Antibody recognition of a BolA family transcriptional regulator

The target is a BolA family transcriptional regulator from Alphaproteobacteria.

Target sequence: MNESTIYKKLNNFFEPEHLQVINDSEKHRGHAGSPNTGNSHFSIVIKSKRLCSINKVASQRLIYNVLKDEMKNSIHALSIKILT

Starting antibody Fv, numbered sequentially along each chain: VH: EVQLVQSGAEVKKPGESLKISCKGSGYNATEGSIGWVRQMPGKGLEWMGIIIPILGVSRYSPSFQGQVTISADKSITTAYLQWSSLKASDTAMYYCARLKQIIRKLLIYWGQGTLVTVSS VL: DIVMTQTPLSSPVTLGQPASISCRSSQSPDDDDDYIFLSWLQQRPGQPPRLLIYKASTRASGVPDRFSGSGAGTDFTLKISRVEAEDVGVYYCMQTFLYLATFGGGTKVEIK

This is the structural model for those sequences.
């Protein structure tokens, strides 16, 4: 499951105090141009010391970089909430 | 101190609607998620689904998909479990639970339960 | 779908004697994953469940050391080294991953 892969990578890299990963692809199913695999749209809530020491733009870039393979191959949209 | 306080017991008839609540306190609501568990009389525990209130996203176990609605209020401190048309087989104790993962640690906090009785 | 099978269904035990409860999962979590938890819950009569053990062997806060968990792969065990009167209740294994949970059928521990 892409949720499992995303969770594992973020958990290992950031060692977060809080991490939630949820597949919300069902809310976006049937949209023109959207994959209908059920693994294309994800939401993340994350709290990590490594993220609170850098600005929001840098934090999002770091998260995208950790997930670069998934962003390239399977993730269509990624929503990120960084908690402080 | 973390507390989950559920709404009171309900006695209903088949076909009626019902919405029960679970109000959380004593924790950062933005880090909260609320799951719902059913326990039919004399039976074991069944996971129904979960809501992540800060995201407004709910997910259900397959046997409960389409059978109930899990939601939260705008303040994200109260979660709801709702039926549009109750059946006698919905008679059960319903627990809410907060699951939190803190760096290699799992915490689960439980509500006191809401007994729902559905009978003709 | 993951099925959690507990044995025995009922475990009558003499006070002060050990109890052992087994749980088998139909699917093994990946061994190098820190995010799939096998947990044990206790439900005393008339009470909500209580977390005893998570990550197969880690006791939750406030849980006495007479409770221990072990196992890996698909086979897990909860042991109570010396059963006390307050240990009467139903014990559930539970597998959690992200927003999903699956419970075993439960094992009733009672004093004979």
């Amino acid at each position: 499951m892409n949720e499992s892969t995303i969770y594992k990578k973020l958990n290992n890299f950031f060692e977060p105090e809080h991490l939630q990963v949820i597949n919300d692809s069902e809310k976006h199913r049937g949209h023109a141009g959207s994959p209908n695999t059920g693994n294309s749209h994800f939401s993340i809530v994350i709290k990590s010391k490594r993220l609170c020491s850098i600005n929001k733009v840098a934090s999002q870039r770091l998260i995208y970089n950790v997930l670069k393979d998934e962003m390239k191959n399977s993730i269509h949209a990624l929503s990120i909430k960084i908690l402080t | 101190e973390v507390q989950l306080v559920q709404s009171g017991a309900e006695v209903k008839k088949p076909g009626e609607s019902l919405k029960i609540s679970c109000k959380g306190s004593g924790y950062n609501a933005t880090e909260g998620s609320i799951g719902w568990v059913r326990q039919m009389p004399g039976k074991g525990l069944e996971w129904m689904g979960i809501i992540i209130p800060i995201l407004g996203v709910s997910r259900y176990s397959p046997s409960f998909q389409g059978q109930v609605t899990i939601s939260a209020d705008k303040s994200i401190t109260t979660a709801y479990l709702q039926w549009s048309s109750l059946k006698a087989s919905d008679t059960a104790m319903y627990y809410c639970a907060r699951l939190k993962q803190i760096i290699r640690k799992l915490l689960i906090y439980w509500g006191q339960g809401t007994l729902v009785t559905v009978s003709s | 779908d993951i099925v959690m099978t507990q044995t025995p269904l009922s475990s009558p035990v003499t006070l002060g004697q050990p109890a052992s409860i087994s749980c088998r999962s139909s699917q093994s979590p990946d061994d190098d994953d820190d995010y799939i938890f096998l947990s044990w819950l206790q439900q005393r009569p008339g009470q909500p469940p209580r977390l005893l053990i998570y990550k197969a062997s880690t006791r939750a806060s406030g849980v006495p050391d007479r409770f221990s968990g072990s196992g890996a792969g698909t086979d897990f065990t909860l042991k109570i080294s010396r059963v006390e009167a307050e240990d009467v209740g139903v014990y559930y294994c539970m597998q959690t991953f992200l927003y999903l949970a699956t419970f075993g059928g439960g094992t009733k521990v009672e004093i004979k």

All structures and binding changes described here are computed predictions, and none has been checked by measurement.

The first candidate combines heavy-chain Glu31Thr/Leu55Glu with light-chain Phe97Leu and is predicted to weaken binding. In the parent sequence, the best design so far, Glu31 forms a salt bridge with target Lys47, Leu55 rests against target Ser43, Val45 and Lys81, and Phe97 meets target Ser4. The candidate cannot be placed reliably on the target, so its contacts are unknown. Removing a charge partner and putting a carboxylate beside a valine are both plausible costs.

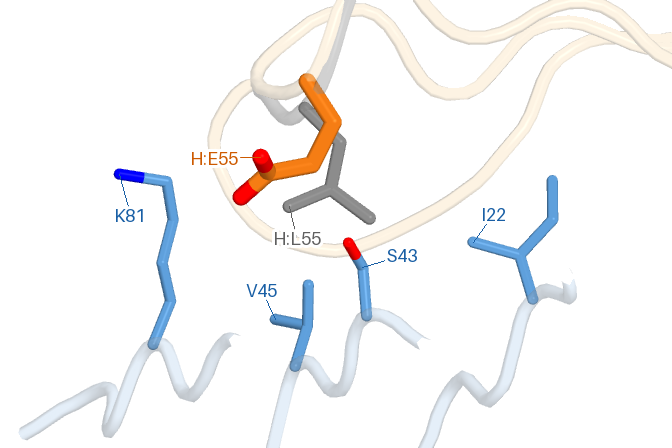
Heavy-chain Leu55Glu is overlaid on the parent pose near target Ile22, Ser43, Val45 and Lys81, with the old side chain gray, the new one orange and target residues blue. Only one of the repeated predictions is pictured each time, with dashes for its possible hydrogen bonds; the text goes by what most predictions agree on, which may be fewer bonds.

Heavy-chain Thr30Trp/Arg59Phe comes out behind in the prediction. Thr30 only grazes the target, whereas Arg59 lies against target Ile22 and Asp24 and hydrogen-bonds to the backbone of Asn23. No dependable model of the new complex emerges, but a phenyl ring cannot supply that bond, and tryptophan may be too large for its site.

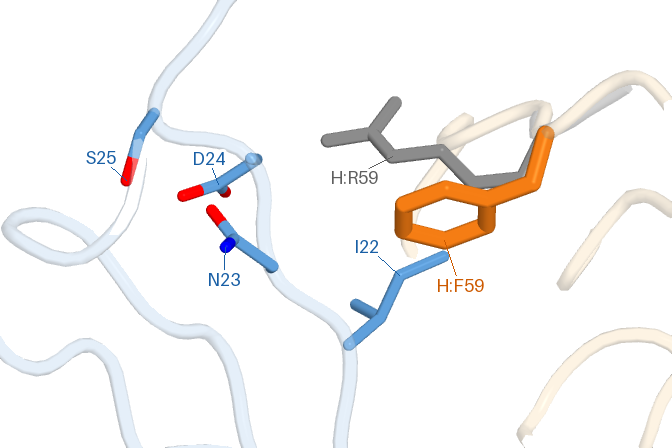
Heavy-chain Arg59Phe is overlaid on the parent pose beside target Ile22, Asn23 and Asp24.

Heavy-chain Ile54Pro with light-chain Phe97Asn leaves predicted binding about the same. Proline keeps the contact with target Val45 and exchanges Lys81 for Leu83, while Asn97 gives up target Ser4 and only brushes Glu3. Elsewhere, heavy-chain Arg59 gains a salt bridge to target Asp24 and heavy-chain Ile52 leaves target Gln20. Gains and losses may cancel, and neither replacement is kept.

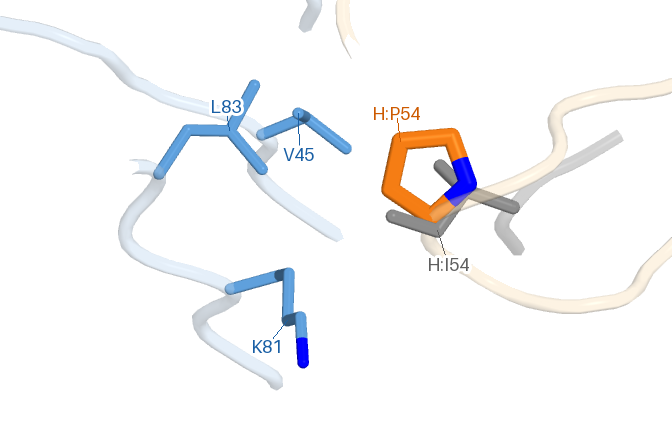
Heavy-chain Ile54Pro is shown with target Val45, Lys81 and Leu83.

The candidate heavy-chain Ile103Lys/Ile108Leu is roughly level with the parent sequence by the score. In CDR-H3, Ile103 scarcely reaches target Glu15 and Pro16, and lysine instead settles against target Asn11. Position 108 makes no lasting contact with either side chain. The added packing brings no evident net benefit, and the parent sequence stands.

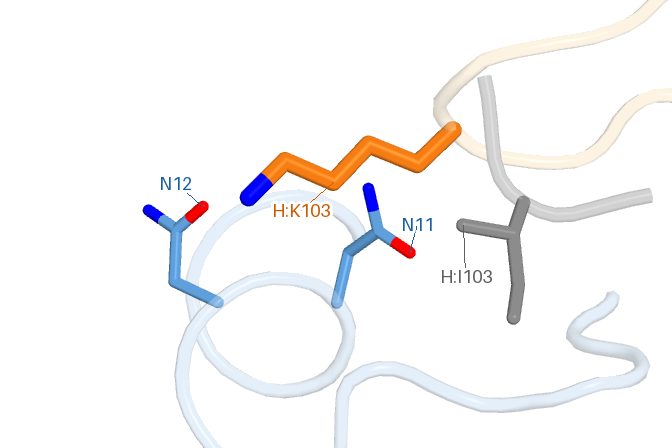
Heavy-chain Ile103Lys appears near target Asn11 and Asn12, with the parent overlaid on the new pose.

Heavy-chain Glu31His/Val57Leu with light-chain Tyr35Ile is inferior by the score. Besides the salt bridge from Glu31, the contacts at stake are those of Val57 with target Ile22 and of Tyr35 with Tyr7 and Lys8 on a target helix. The new arrangement is uncertain. Loss of the negative charge or of the broad aromatic face could each contribute.

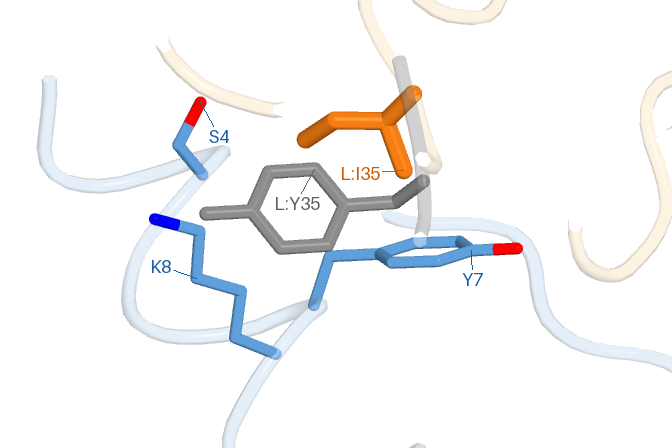
Light-chain Tyr35Ile is shown with target Ser4, Tyr7 and Lys8.

Weaker binding is predicted for heavy-chain Leu55Tyr/Ile103Val. Leu55 sits on the target's strands at Ser43, Val45 and Lys81, while Ile103 is barely engaged. That contrast suggests that tyrosine fits the leucine site poorly, although no trustworthy pose is available to test the idea.

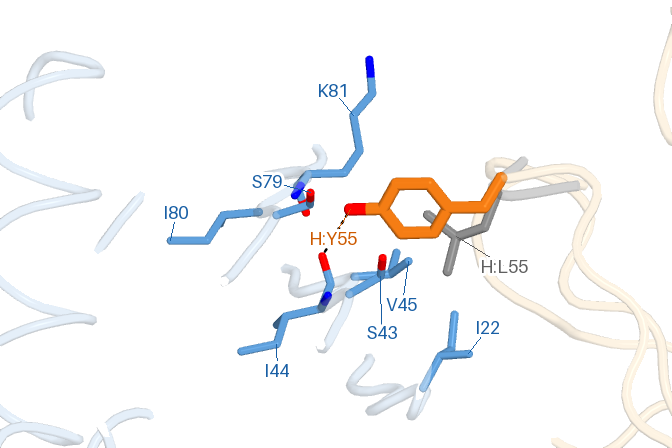
Heavy-chain Leu55Tyr is shown among target Ile22, Ser43, Val45 and Lys81.

Heavy-chain Asn28Ser/Thr30Glu comes out ahead in the prediction and becomes the parent sequence. In CDR-H1, position 28 has no steady contact before or after, but Glu30 packs against target Leu83, which threonine only skimmed. The longer side chain probably offers its methylene groups to the leucine, though the two replacements are not tested apart. The gain comes despite the loss of a hydrogen bond from heavy-chain Ser33 to target Gln20.

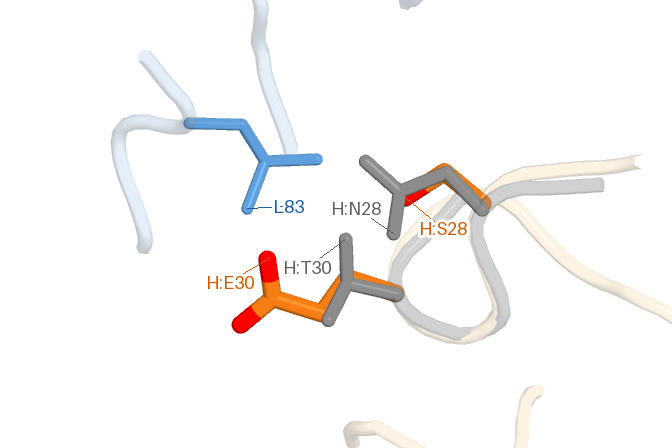
Heavy-chain Asn28Ser/Thr30Glu is shown with target Leu83.

Heavy-chain Lys100Asn/Ile102Thr with light-chain Asp34Ala is predicted to strengthen binding, and all three replacements are carried forward. Lys100 hardly touched target Glu17, whereas Asn100 hydrogen-bonds to its backbone and to target His18. Thr102 newly packs against Glu17, and position 34 remains without a steady partner. The Ser33 bond returns and the backbone of heavy-chain Gln101 bonds to target Tyr7, although light-chain Asp30 loses its salt bridge to target Lys8. A short amide that both donates and accepts hydrogen bonds seems better matched to this strand than a long, flexible lysine, but the credit belongs to the set.

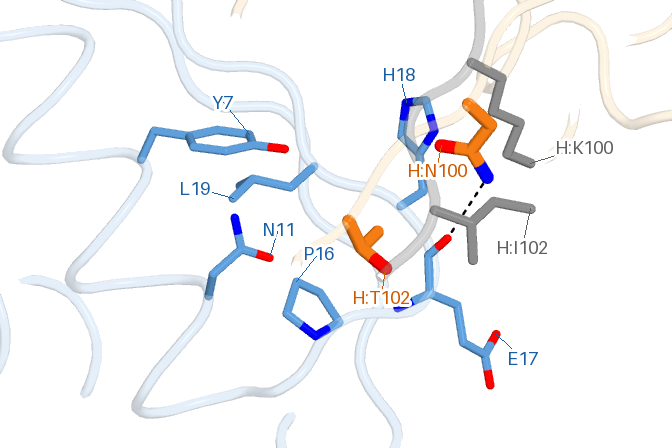
Heavy-chain Lys100Asn/Ile102Thr is shown with target Tyr7, Asn11, Glu17 and His18.

Heavy-chain Ile52Gln/Arg59His with light-chain Phe97Tyr falls far behind in the prediction. In the parent sequence, Ile52 covers target Gln20 and Ile22, Arg59 now forms a salt bridge with target Glu3, and Phe97 lies on target Ser4 and Tyr7. The candidate yields no convincing pose. Histidine, shorter and mostly uncharged, is unlikely to sustain the salt bridge, and the other replacements add polarity at packing sites.

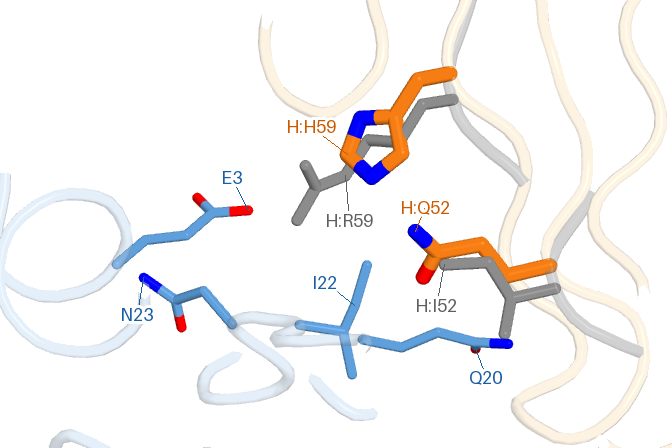
Heavy-chain Ile52Gln/Arg59His is shown with target Glu3, Gln20, Ile22 and Asn23.

The single replacement light-chain Leu100Gln is superior by the score and enters the parent sequence. Neither side chain at this CDR-L3 position holds a contact with the target, and the only other change is that heavy-chain Ile52 leaves target Ile22. The contacts do not explain this gain.

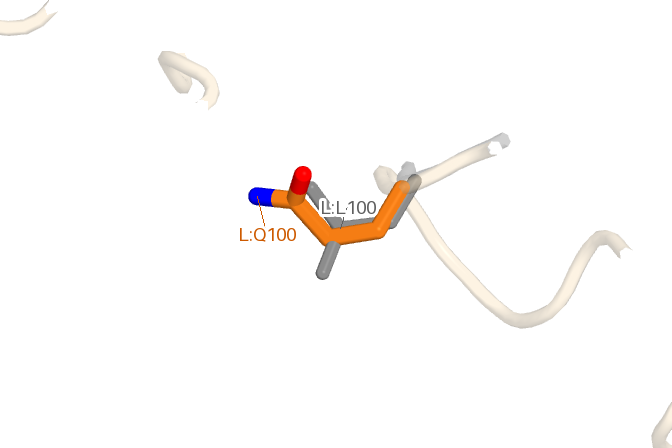
Light-chain Leu100Gln is shown with no target residue near enough to draw.

Heavy-chain Asn100His/Ile103Gln is predicted to weaken binding greatly. Gln103 still packs against and hydrogen-bonds to target Asn11, which isoleucine bonded through its backbone. His100, however, loses the bonds to target Glu17 and His18, and those from heavy-chain Ser33 and Gln101 also disappear. Position 100 is the likelier cause, perhaps because an imidazole ring cannot reproduce the geometry of the small amide.

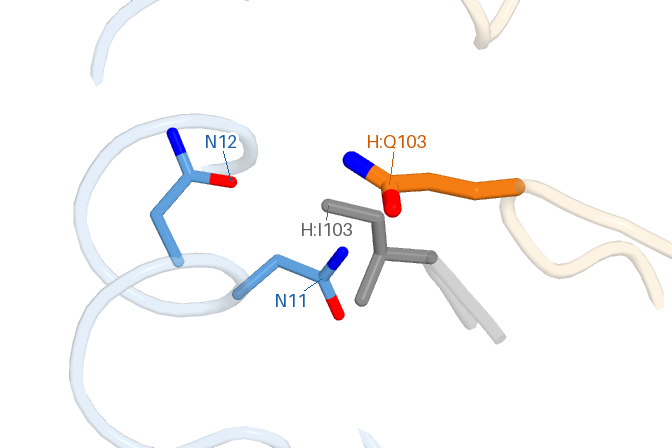
Heavy-chain Ile103Gln is shown with target Asn11 and Asn12.

By the score, heavy-chain Leu55Lys is far inferior. Leucine in the parent sequence covers target Ile22, Ser43 and Val45. Lysine abandons this largely nonpolar patch for a salt bridge with target Asp24, and target Gln20 loses its hydrogen bonds to heavy-chain Ser33 and light-chain Tyr99. A new ion pair apparently cannot repay the loss of hydrophobic packing and the bonds nearby.

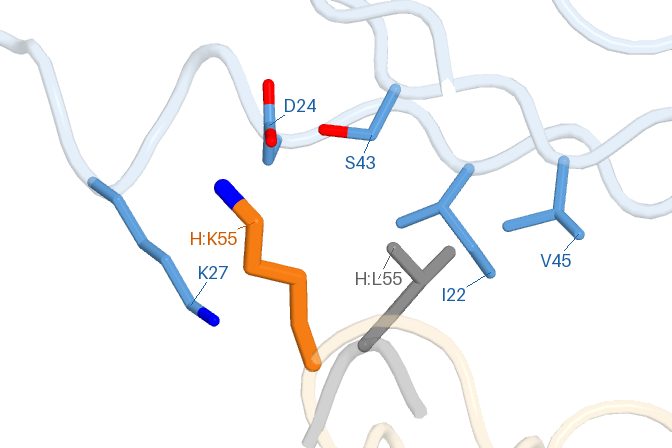
Heavy-chain Leu55Lys is shown with target Ile22, Asp24, Ser43 and Val45.

Heavy-chain Leu55Ile/Arg59Ile comes out far behind in the prediction. Arg59 in the parent sequence engages both target Glu3 and the Asn23 backbone, and an isoleucine side chain can form neither interaction. At position 55, branching closer to the backbone may also spoil the fit. With no reliable pose, the two effects cannot be separated.

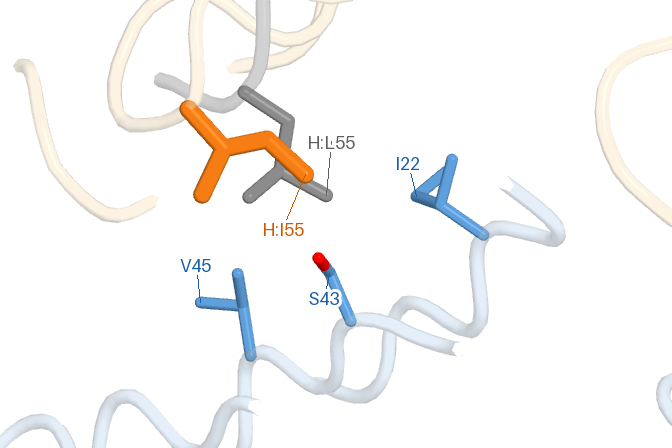
Heavy-chain Leu55Ile is shown with target Ile22, Ser43 and Val45.

On its own, heavy-chain Arg59Asn is predicted to weaken binding sharply. Asparagine keeps neither the salt bridge to target Glu3 nor the bond to target Asn23. The losses extend to CDR-H3, where Asn100 gives up its bond to target Glu17 and Ile103 its bond to target Asn11. Polarity alone seems insufficient here. A need for the reach and charge of arginine would also fit the candidates carrying phenylalanine, histidine and isoleucine.

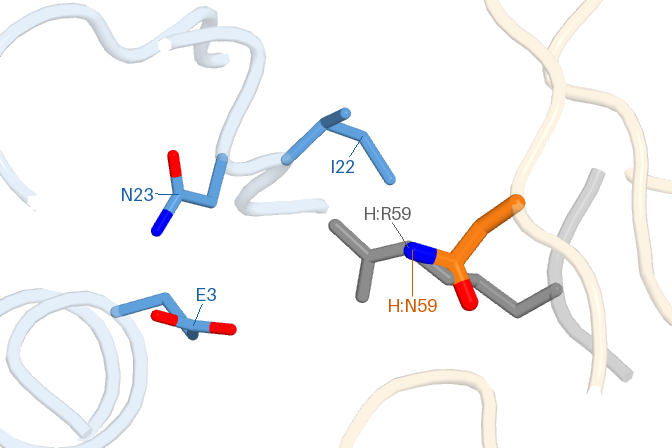
Heavy-chain Arg59Asn is shown with target Glu3, Ile22 and Asn23.

Heavy-chain Ile54Phe is inferior to the parent sequence by the score. The ring keeps the contact with target Lys81 and adds Val45, yet heavy-chain Ser33 and light-chain Tyr99 lose their bonds to target Gln20. The extra bulk may shift the antibody enough to disturb those bonds, which would agree with the earlier tolerance of a compact proline.

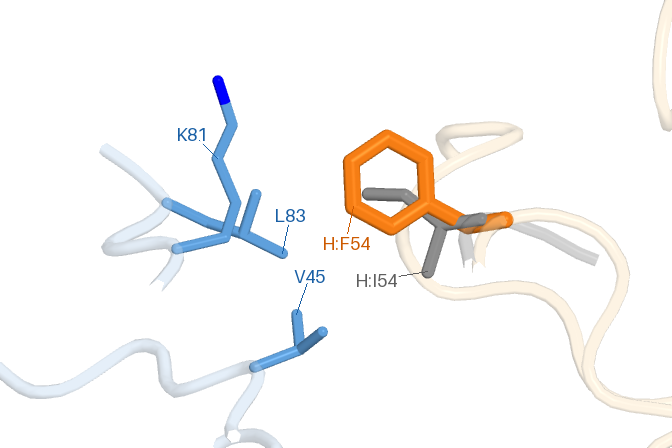
Heavy-chain Ile54Phe is shown with target Val45, Lys81 and Leu83.

The prediction puts heavy-chain Asn100Lys/Ile103Leu with light-chain Ala34Val behind the parent sequence. Lysine again only grazes target Glu17, forfeiting the bonds made by asparagine. Leu103 still touches target Asn11 but lacks the backbone bond, Val34 finds no steady partner, and bonds to target Tyr7 and Gln20 are lost elsewhere. The result supports a role for Asn100 without isolating it.

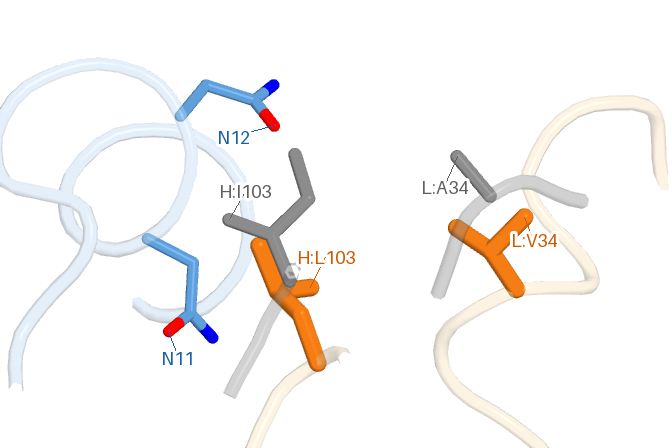
Heavy-chain Ile103Leu and light-chain Ala34Val are shown with target Asn11 and Asn12.

Much weaker binding is predicted for light-chain Tyr99Phe. Tyrosine hydrogen-bonds to target Gln20 and the backbone of Val21 while lying against Val21 and Ile22. Phenylalanine merely rests on Gln20. Because the side chains differ only by a hydroxyl, that group probably both supplies the bonds and holds the ring in its packing position.

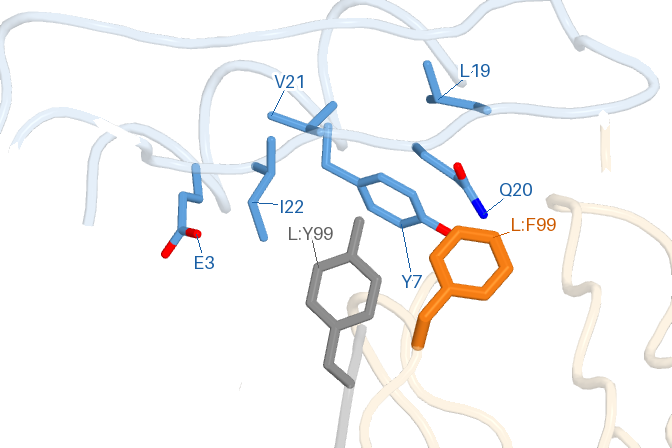
Light-chain Tyr99Phe is shown with target Gln20, Val21, Ile22 and their neighbors.

Light-chain Asp32Gly makes little difference to predicted binding and is not adopted. The salt bridge from Asp32 to target Lys8 disappears, while light-chain Asp33 comes into contact with the same lysine. This aspartate-rich stretch of CDR-L1 may be able to compensate for the loss of one charge.

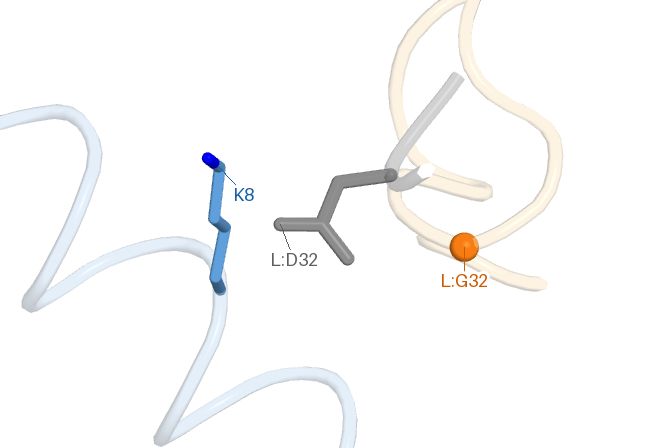
Light-chain Asp32Gly is shown with target Lys8.

The best design overall carries heavy-chain Asn28Ser/Thr30Glu/Lys100Asn/Ile102Thr and light-chain Asp34Ala/Leu100Gln. It is far superior to the starting antibody by the score, and its interface is modelled with moderate confidence.

Final sequence: VH: EVQLVQSGAEVKKPGESLKISCKGSGYSAEEGSIGWVRQMPGKGLEWMGIIIPILGVSRYSPSFQGQVTISADKSITTAYLQWSSLKASDTAMYYCARLNQTIRKLLIYWGQGTLVTVSS VL: DIVMTQTPLSSPVTLGQPASISCRSSQSPDDDDAYIFLSWLQQRPGQPPRLLIYKASTRASGVPDRFSGSGAGTDFTLKISRVEAEDVGVYYCMQTFLYQATFGGGTKVEIK

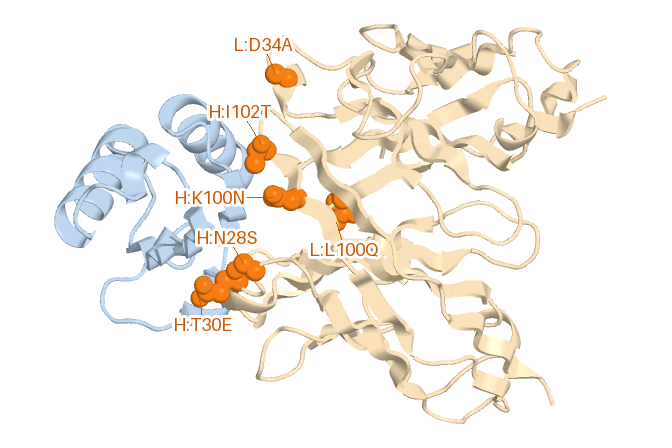
The final complex is shown with the target pale blue, the antibody pale orange and the side chains that differ from the start as orange spheres.

Against this target, the predictions favor hydrophobic packing on the strands combined with well-placed polar groups. Single replacements give the clearest support to heavy-chain Leu55 on target Ile22, Ser43 and Val45, heavy-chain Arg59 reaching target Glu3 and the Asn23 backbone, and light-chain Tyr99 bonding to target Gln20 and the Val21 backbone. Combined replacements point to a small amide at heavy-chain position 100, facing target Glu17 and His18, and less firmly to heavy-chain Glu30, Glu31 and Thr102. Light-chain Gln100 is favored for reasons the contacts do not reveal.

The predictions disfavor a charge at heavy-chain position 55, a shorter neutral residue at 59, a bulky ring at 54, and removal of the hydroxyl from light-chain Tyr99. They are more forgiving at light-chain Asp32. An added salt bridge or packing contact is not expected to help if it comes at the cost of the leucine's packing or the hydrogen bonds along the target strand from Glu17 to Asn23.